Biochemist: The target is the sporulation protein YqfC from an unclassified Anaerotignum, possibly just one domain of it, and the binder is a nanobody.

Target: MDLRRGVTEALDLPKEIMLDLPLISLTGREEITVENHKGILTYGEESIRVGTKVGTLCIRGQDLGLKQLTGDALVITGKLIAIEFLT

Starting nanobody: QVQLAESGGGLVQPGGSLRLSCSASGGTSSIITMGWYRQAPGKQRELVASILNSDSSVTNYADSVKGRFTISRDNVEKRVYLEMNNLKPEDTAVYYCNARSGRTRYWGQGTQVTVSS

In silico complex, binder last:
Amino acid sequence: MDLRRGVTEALDLPKEIMLDLPLISLTGREEITVENHKGILTYGEESIRVGTKVGTLCIRGQDLGLKQLTGDALVITGKLIAIEFLT
Amino acid sequence: QVQLAESGGGLVQPGGSLRLSCSASGGTSSIITMGWYRQAPGKQRELVASILNSDSSVTNYADSVKGRFTISRDNVEKRVYLEMNNLKPEDTAVYYCNARSGRTRYWGQGTQVTVSS
């Protein structure tokens, strides 16, 4: 099954809501992708804070780096330790 | 392959100022952040300042340099600058330009900054 068909079936929710929510994907503990982000608020090698519609996302780890930053998608690399929403 | 060249180091008295410059060449389109690290004799290399290439208002500074150092960039020439004001003897180090894309780091050869009375 290709990813496109899986995404289509997962869009049972109203499309407006799905497009506004941050979509967070992990590849092991090595990479995190955040879609529908509202930009980077702070960044450092041990933590990165990302704005989202539902709050500030804090990604903690070691040797964190930014691999991609586009209007819709943000890719962070490093040794991931924790992911949390602040407040 | 990205290549980085630093300039602007030198000898300065305490309270003085220096401006470091770094130019990037080669395949620079993949670079997401640029910045400066420094290493004093017998110490580990430490971050001084970094700046996001896509939004120059997103910066990061070491606590020891906040309020004294300013990082900036020139998108047209692919350059990053470090304005160092109110320099102190503890700022003495080799300063390295750095560029990053994810796990990939590129380093310049370094430029010596010496602050001595």

How does it sit?

Structural biologist: All structures and binding effects here are model predictions, so experiments might disagree. Numbering runs sequentially along each chain, with no antibody scheme. The nanobody's CDR1 and CDR2 lie against target I40, Y43, L66, K67 and L69, while framework Y37 and N60 hydrogen-bond to target E45 and the Y43 backbone. In CDR3, R100 and R105 form salt bridges with target E45 and D63, and R103 with E30. Each trial is compared with the parent, the best design so far.

Biochemist: Start with L52F in CDR2. Tighter, looser or the same?

Structural biologist: Looser, by prediction. The binder's L52 rests against target L69, and with phenylalanine the complex cannot be placed reliably. The ring keeps the hydrophobic character but may be too bulky.

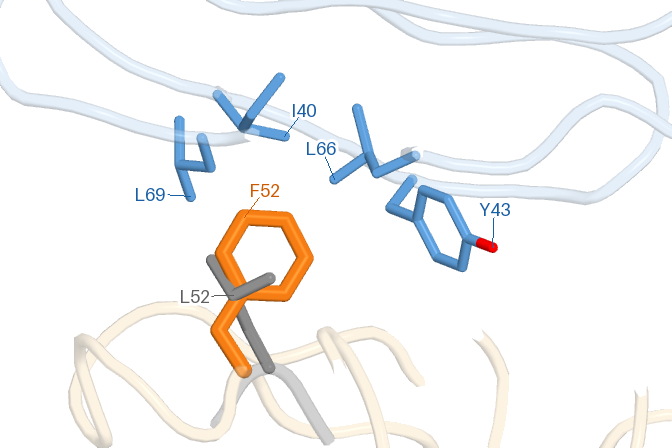
L52F near target I40, Y43, L66 and L69, with the old side chain gray, the new one orange and target residues blue. Here and below, any dashes link polar atoms that lie close in one sampled model; the text follows the consensus of the predictions, so the two can differ.

Biochemist: What is expected of I32L and T33N in CDR1, together with L52Y?

Structural biologist: Binding is likely much impaired. The parent's I32 touches target L66 and K67, T33 touches Y43, and L52 touches L69. The variant has no dependable pose, and I can't separate the three mutations.

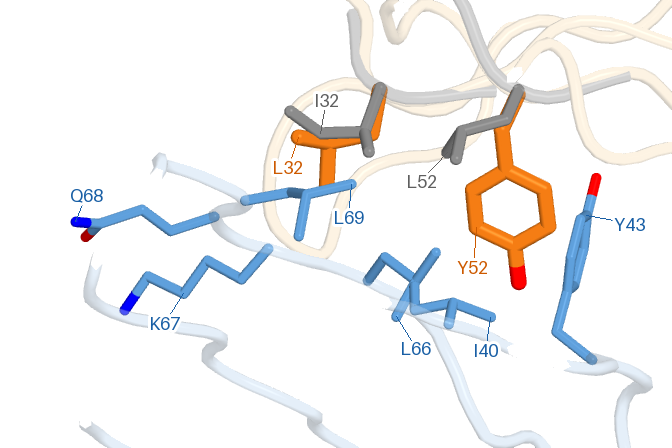
L52Y and I32L, overlaid on the parent's pose, near target Y43, L66, K67 and L69.

Biochemist: Does R100Y, in CDR3, disrupt the association?

Structural biologist: Yes, severely in the prediction. Besides pairing with target E45 and D63, R100 hydrogen-bonds to the backbone of D63 and L64. Tyrosine brings no positive charge to this acidic patch, which probably explains why no clear pose emerges.

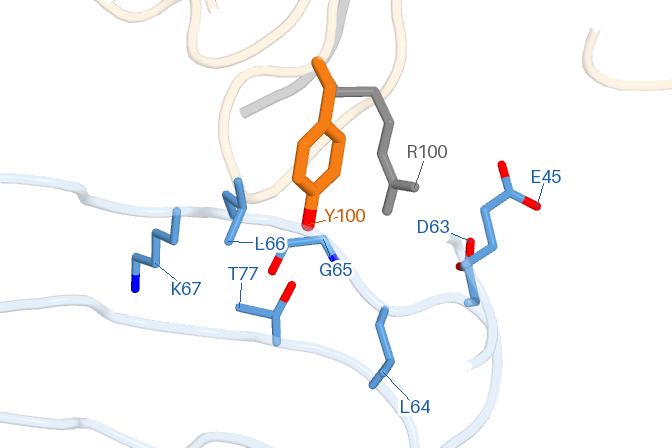
R100Y, overlaid on the parent's pose, near target E45, D63 and L64.

Biochemist: Your verdict on G102N, also in CDR3?

Structural biologist: Predicted to be far looser. G102 makes a backbone-to-backbone hydrogen bond with L66, in a target strand. Having no side chain lets glycine approach closely, and asparagine may prevent that. Its placement is uncertain.

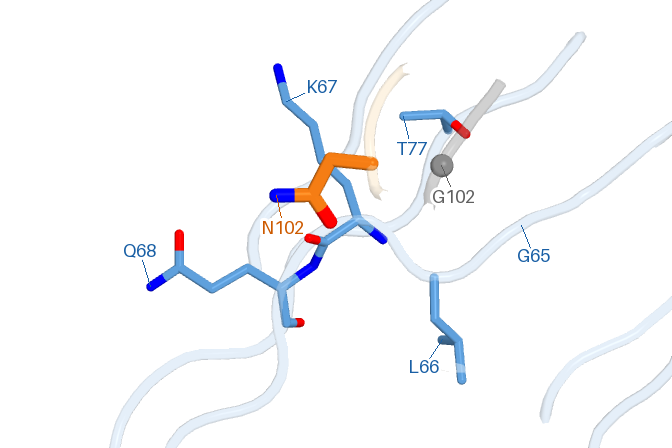
G102N, overlaid on the parent's pose, near target L66, K67 and T77.

Biochemist: How should L52P and N53G in CDR2, plus S101Q in CDR3, compare with the parent?

Structural biologist: Likely far weaker, with no trustworthy pose. N53 has no consistent target contact and S101 only grazes target L66 and K67. L52 does meet target L69, and proline there could distort the loop, but this trial doesn't isolate it.

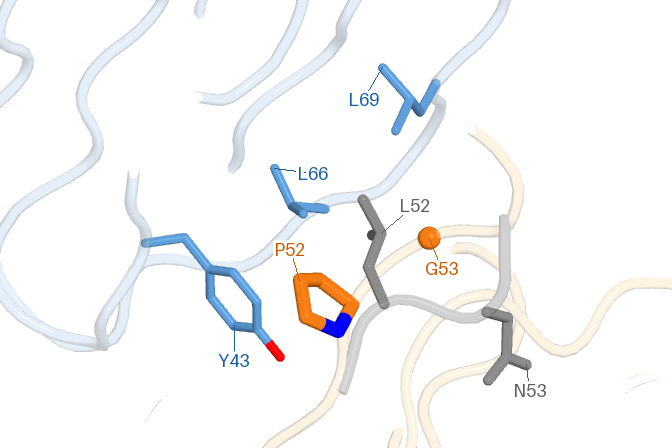
L52P and N53G, overlaid on the parent's pose, near target Y43, L66 and L69.

Biochemist: Does I32T disrupt binding?

Structural biologist: No, it is predicted to promote it. Isoleucine leans on target L66 and K67. Threonine gives up K67, stays against L66 and adds a hydrogen bond to its backbone. A small hydroxyl-bearing residue seems to suit this exposed strand edge. I32T is carried into the parent.

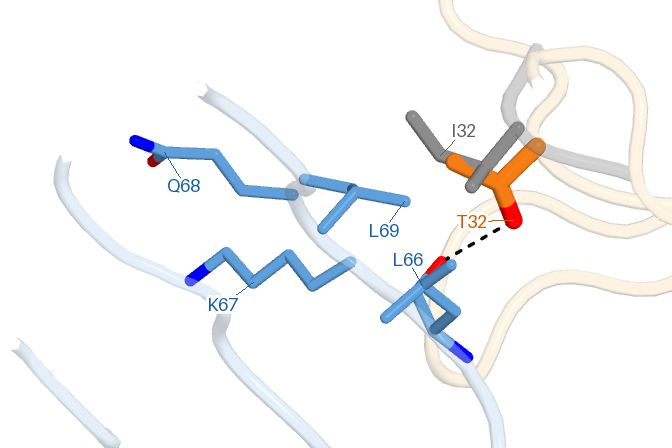
I32T beside target L66 and K67.

Biochemist: G102Y: tighter, looser or unchanged?

Structural biologist: Much looser in the model, with no settled pose. Where glycine lies close enough to bond with the target's L66 backbone, there is presumably no room for a ring.

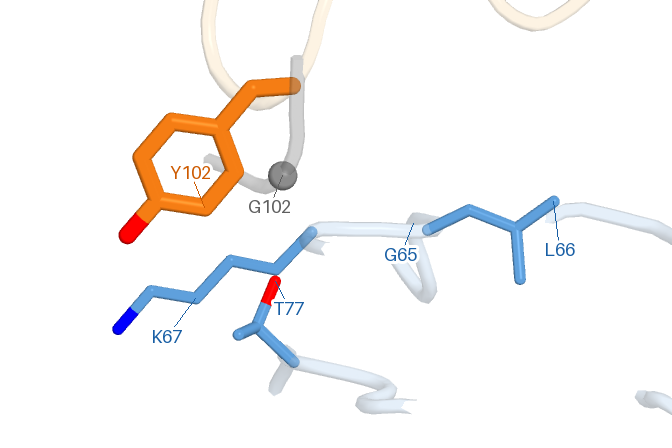
G102Y near target L66, K67 and T77.

Biochemist: What is the expectation for L52K?

Structural biologist: Likely greatly impaired. In this parent the binder's L52 lies against target I40. Lysine would bring a charge to that hydrophobic surface, a plausible reason why the variant finds no convincing position.

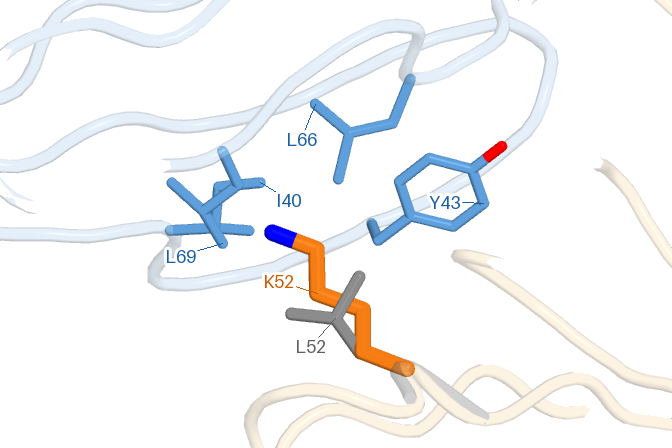
L52K, overlaid on the parent's pose, near target I40, Y43 and L66.

Biochemist: Does T33I interfere with the association?

Structural biologist: No, the prediction improves. Threonine touches target Y43, while isoleucine reaches both Y43 and L66, apparently filling the hydrophobic space between them. Elsewhere, binder L52 gains contact with Y43, S54 meets target L69, and R100 adds a hydrogen bond to Y43. The parent now carries I32T and T33I.

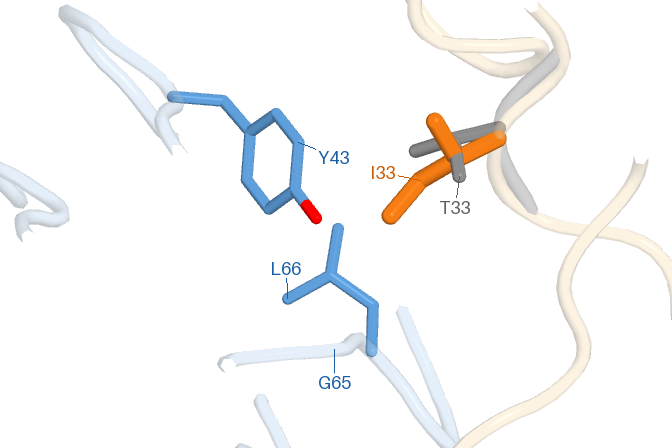
T33I beside target Y43, G65 and L66.

Biochemist: And the verdict on G102A?

Structural biologist: Looser, as modelled. Alanine keeps the backbone bond to target L66 and touches K67. However, binder S54 leaves target L69, and R103 loses its hold on G78 while settling against E30. Even a methyl group seems to shift the fit.

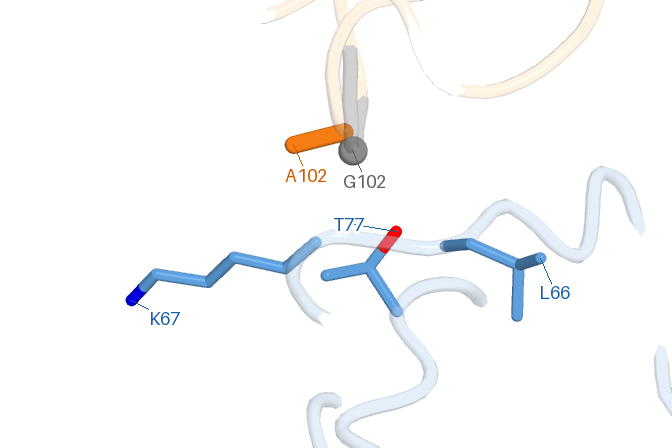
G102A near target L66, K67 and T77.

Biochemist: How is I33Y expected to fare?

Structural biologist: Likely far worse than the parent. Isoleucine fits against target Y43 and L66, whereas tyrosine yields no reliable complex. Its ring is probably too large for that space.

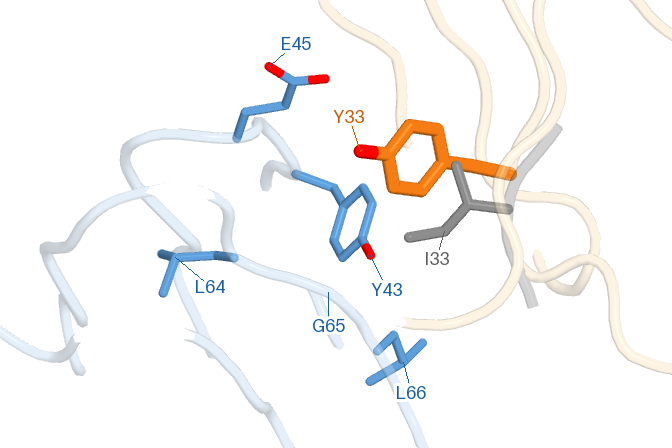
I33Y near target Y43, G65 and L66.

Biochemist: Do T32P, R100V and G102N together disrupt binding?

Structural biologist: Yes, heavily by prediction, leaving the pose unresolved. Proline lacks T32's hydroxyl for the target's L66 backbone, valine cannot pair with E45 and D63, and asparagine already scored poorly in place of glycine. Any of them could contribute.

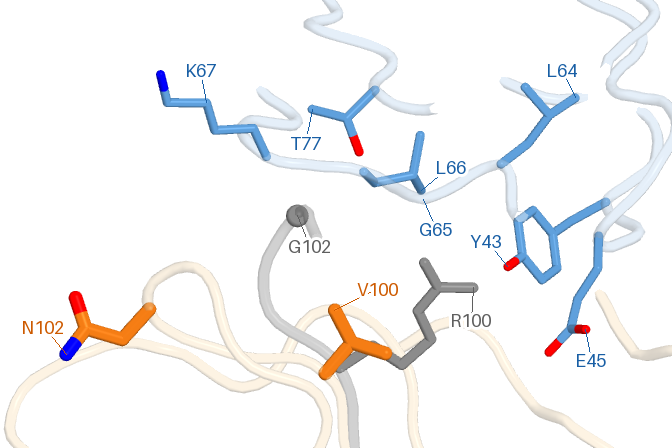
R100V and G102N, overlaid on the parent's pose, near target Y43, E45 and L66.

Biochemist: Tighter or looser with V58K in CDR2, and S101R and R103L in CDR3?

Structural biologist: Predicted far looser, without a credible pose. V58 sits against target I40 and T42, an unpromising place for a charge. S101 only brushes target L66, while R103 pairs with E30 and lies along T77 and G78. The blame can't be assigned to one mutation.

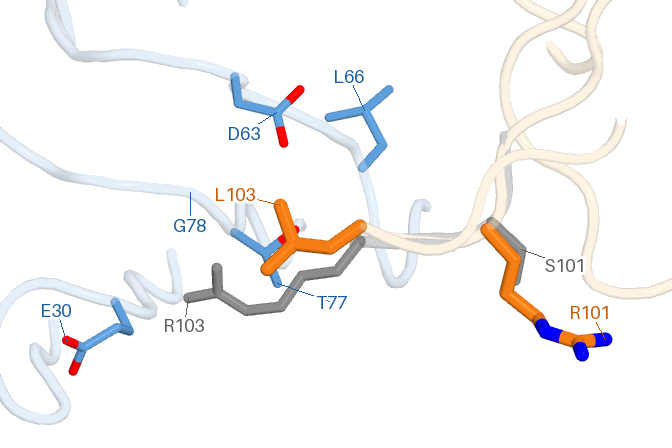
R103L and S101R near target E30, L66, T77 and G78.

Biochemist: What do you expect from T32I, R100K and R103K?

Structural biologist: Likely a large loss, and the placement is again uncertain. T32I removes the side chain that bonds to the target's L66 backbone. The lysines keep their charge, but lack arginine's broad hydrogen-bonding group, which at R100 helps engage target Y43, E45, D63 and L64. Charge alone may not suffice, though the effects are entangled.

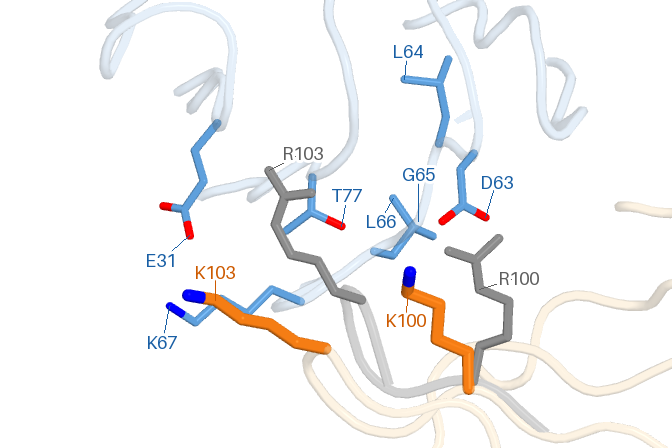
R100K and R103K, overlaid on the parent's pose, near target D63, L64 and T77.

Biochemist: Does I33V disturb the association?

Structural biologist: No, it is predicted to be about unaffected. Valine touches target Y43 and L66 just as isoleucine does, so a compact, branched hydrophobic residue seems enough. The parent keeps I33.

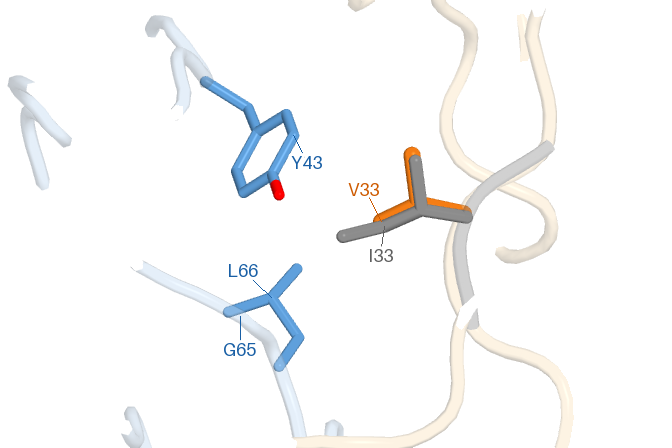
I33V beside target Y43, G65 and L66.

Biochemist: What is the verdict on G102N alone in the current parent?

Structural biologist: Far looser in the prediction. This time there is a pose to inspect. Asparagine loses the backbone bond to target L66 and only skims L66, K67 and T77. Binder R103 loses its E30 salt bridge and G78 hydrogen bond, and S54 leaves target L69. That suggests the side chain pushes CDR3 off the strand.

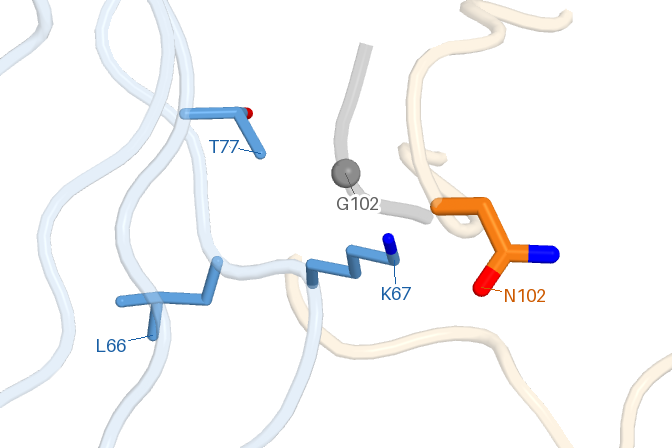
G102N near target L66, K67 and T77.

Biochemist: What is expected for I33W, S54Y and G102E, one in each CDR?

Structural biologist: Likely much impaired, with no well-defined pose. Each enlarges a contacting residue: I33 at target Y43 and L66, S54 at L69, and G102 at the L66 backbone. Crowding fits the earlier trials at 33 and 102, but S54Y can't be judged separately.

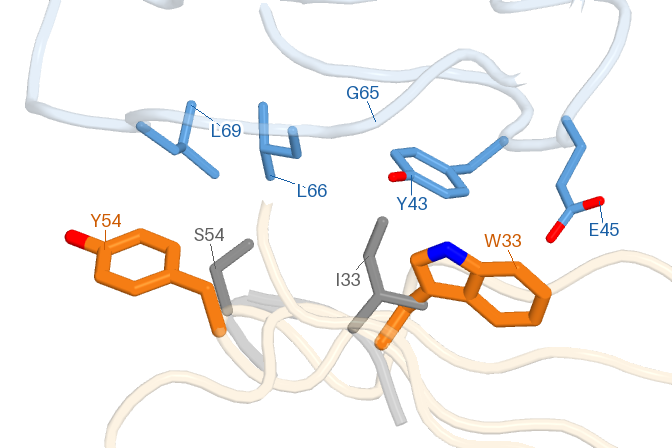
I33W and S54Y near target Y43, L66 and L69.

Biochemist: Do S50T, L52I and V58I, all in CDR2, disrupt the association?

Structural biologist: No, they are predicted to strengthen it. T50 rests against target Y43, which serine hardly reaches. I52 keeps Y43 and L66 but gives up I40, while I58 covers I40 and T42 as valine does. Binder I33 gains target G65, and S54 loses L69. These modest changes in shape may make a snugger fit around Y43, though the credit belongs to the set. All three join the parent.

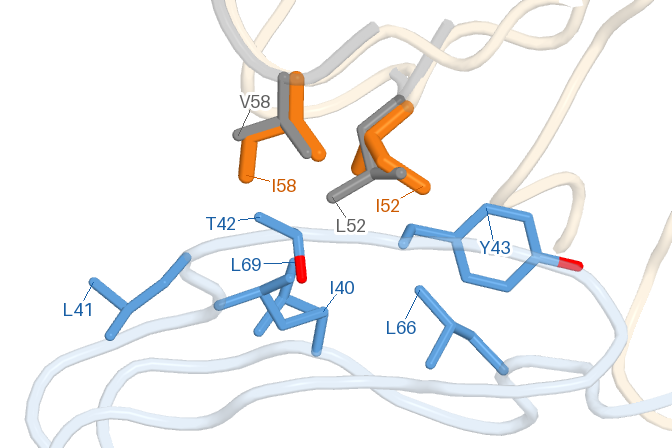
L52I and V58I near target I40, T42, Y43 and L66.

Biochemist: T50S, S101N and R103S: tighter, looser or the same?

Structural biologist: About the same, by prediction. S50 retreats to a faint contact with target Y43, and N101 only grazes L66 and K67. S103 gives up arginine's contacts with E30 and G78, making a backbone hydrogen bond with T77 instead. So the E30 salt bridge looks dispensable in this combination. The parent stays.

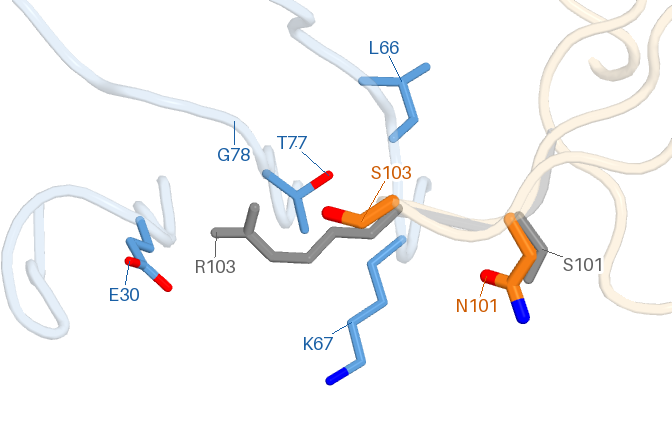
R103S and S101N near target E30, L66, T77 and G78.

Biochemist: Which design comes out best overall?

Structural biologist: The one carrying I32T, T33I, S50T, L52I and V58I. It is predicted to bind far better than the start, with a confidently modelled interface.

Final nanobody: QVQLAESGGGLVQPGGSLRLSCSASGGTSSITIMGWYRQAPGKQRELVATIINSDSSITNYADSVKGRFTISRDNVEKRVYLEMNNLKPEDTAVYYCNARSGRTRYWGQGTQVTVSS

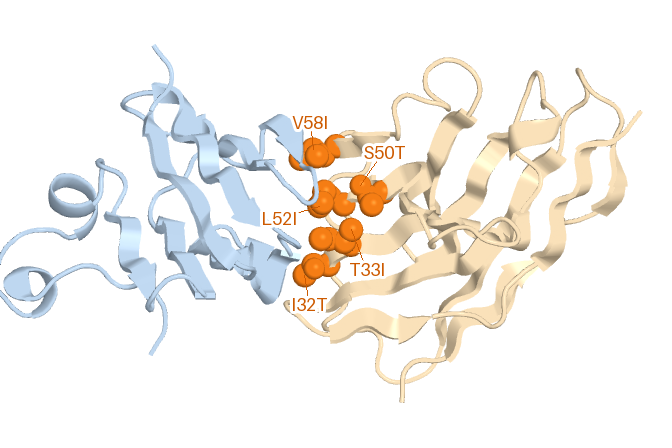
The final complex, with the target pale blue, the binder pale orange and side chains that differ from the start as orange spheres.

Biochemist: So what does this target want from a binder?

Structural biologist: The predictions favor compact hydrophobic residues over the target's I40, Y43 and L66: isoleucine or valine at binder position 33 and, as a set, T50, I52 and I58. Along the target's L66 backbone, they favor threonine at 32 for its hydrogen bond and glycine at 102 for its close approach. At the acidic E45 and D63, they favor keeping R100. Binder R105 and Y37 also engage that patch, though neither is varied here. Position 103 appears more forgiving.

They disfavor aromatic rings at 33 or 52, lysine at 52, losing the arginine at 100, and every side chain tried at 102, even alanine.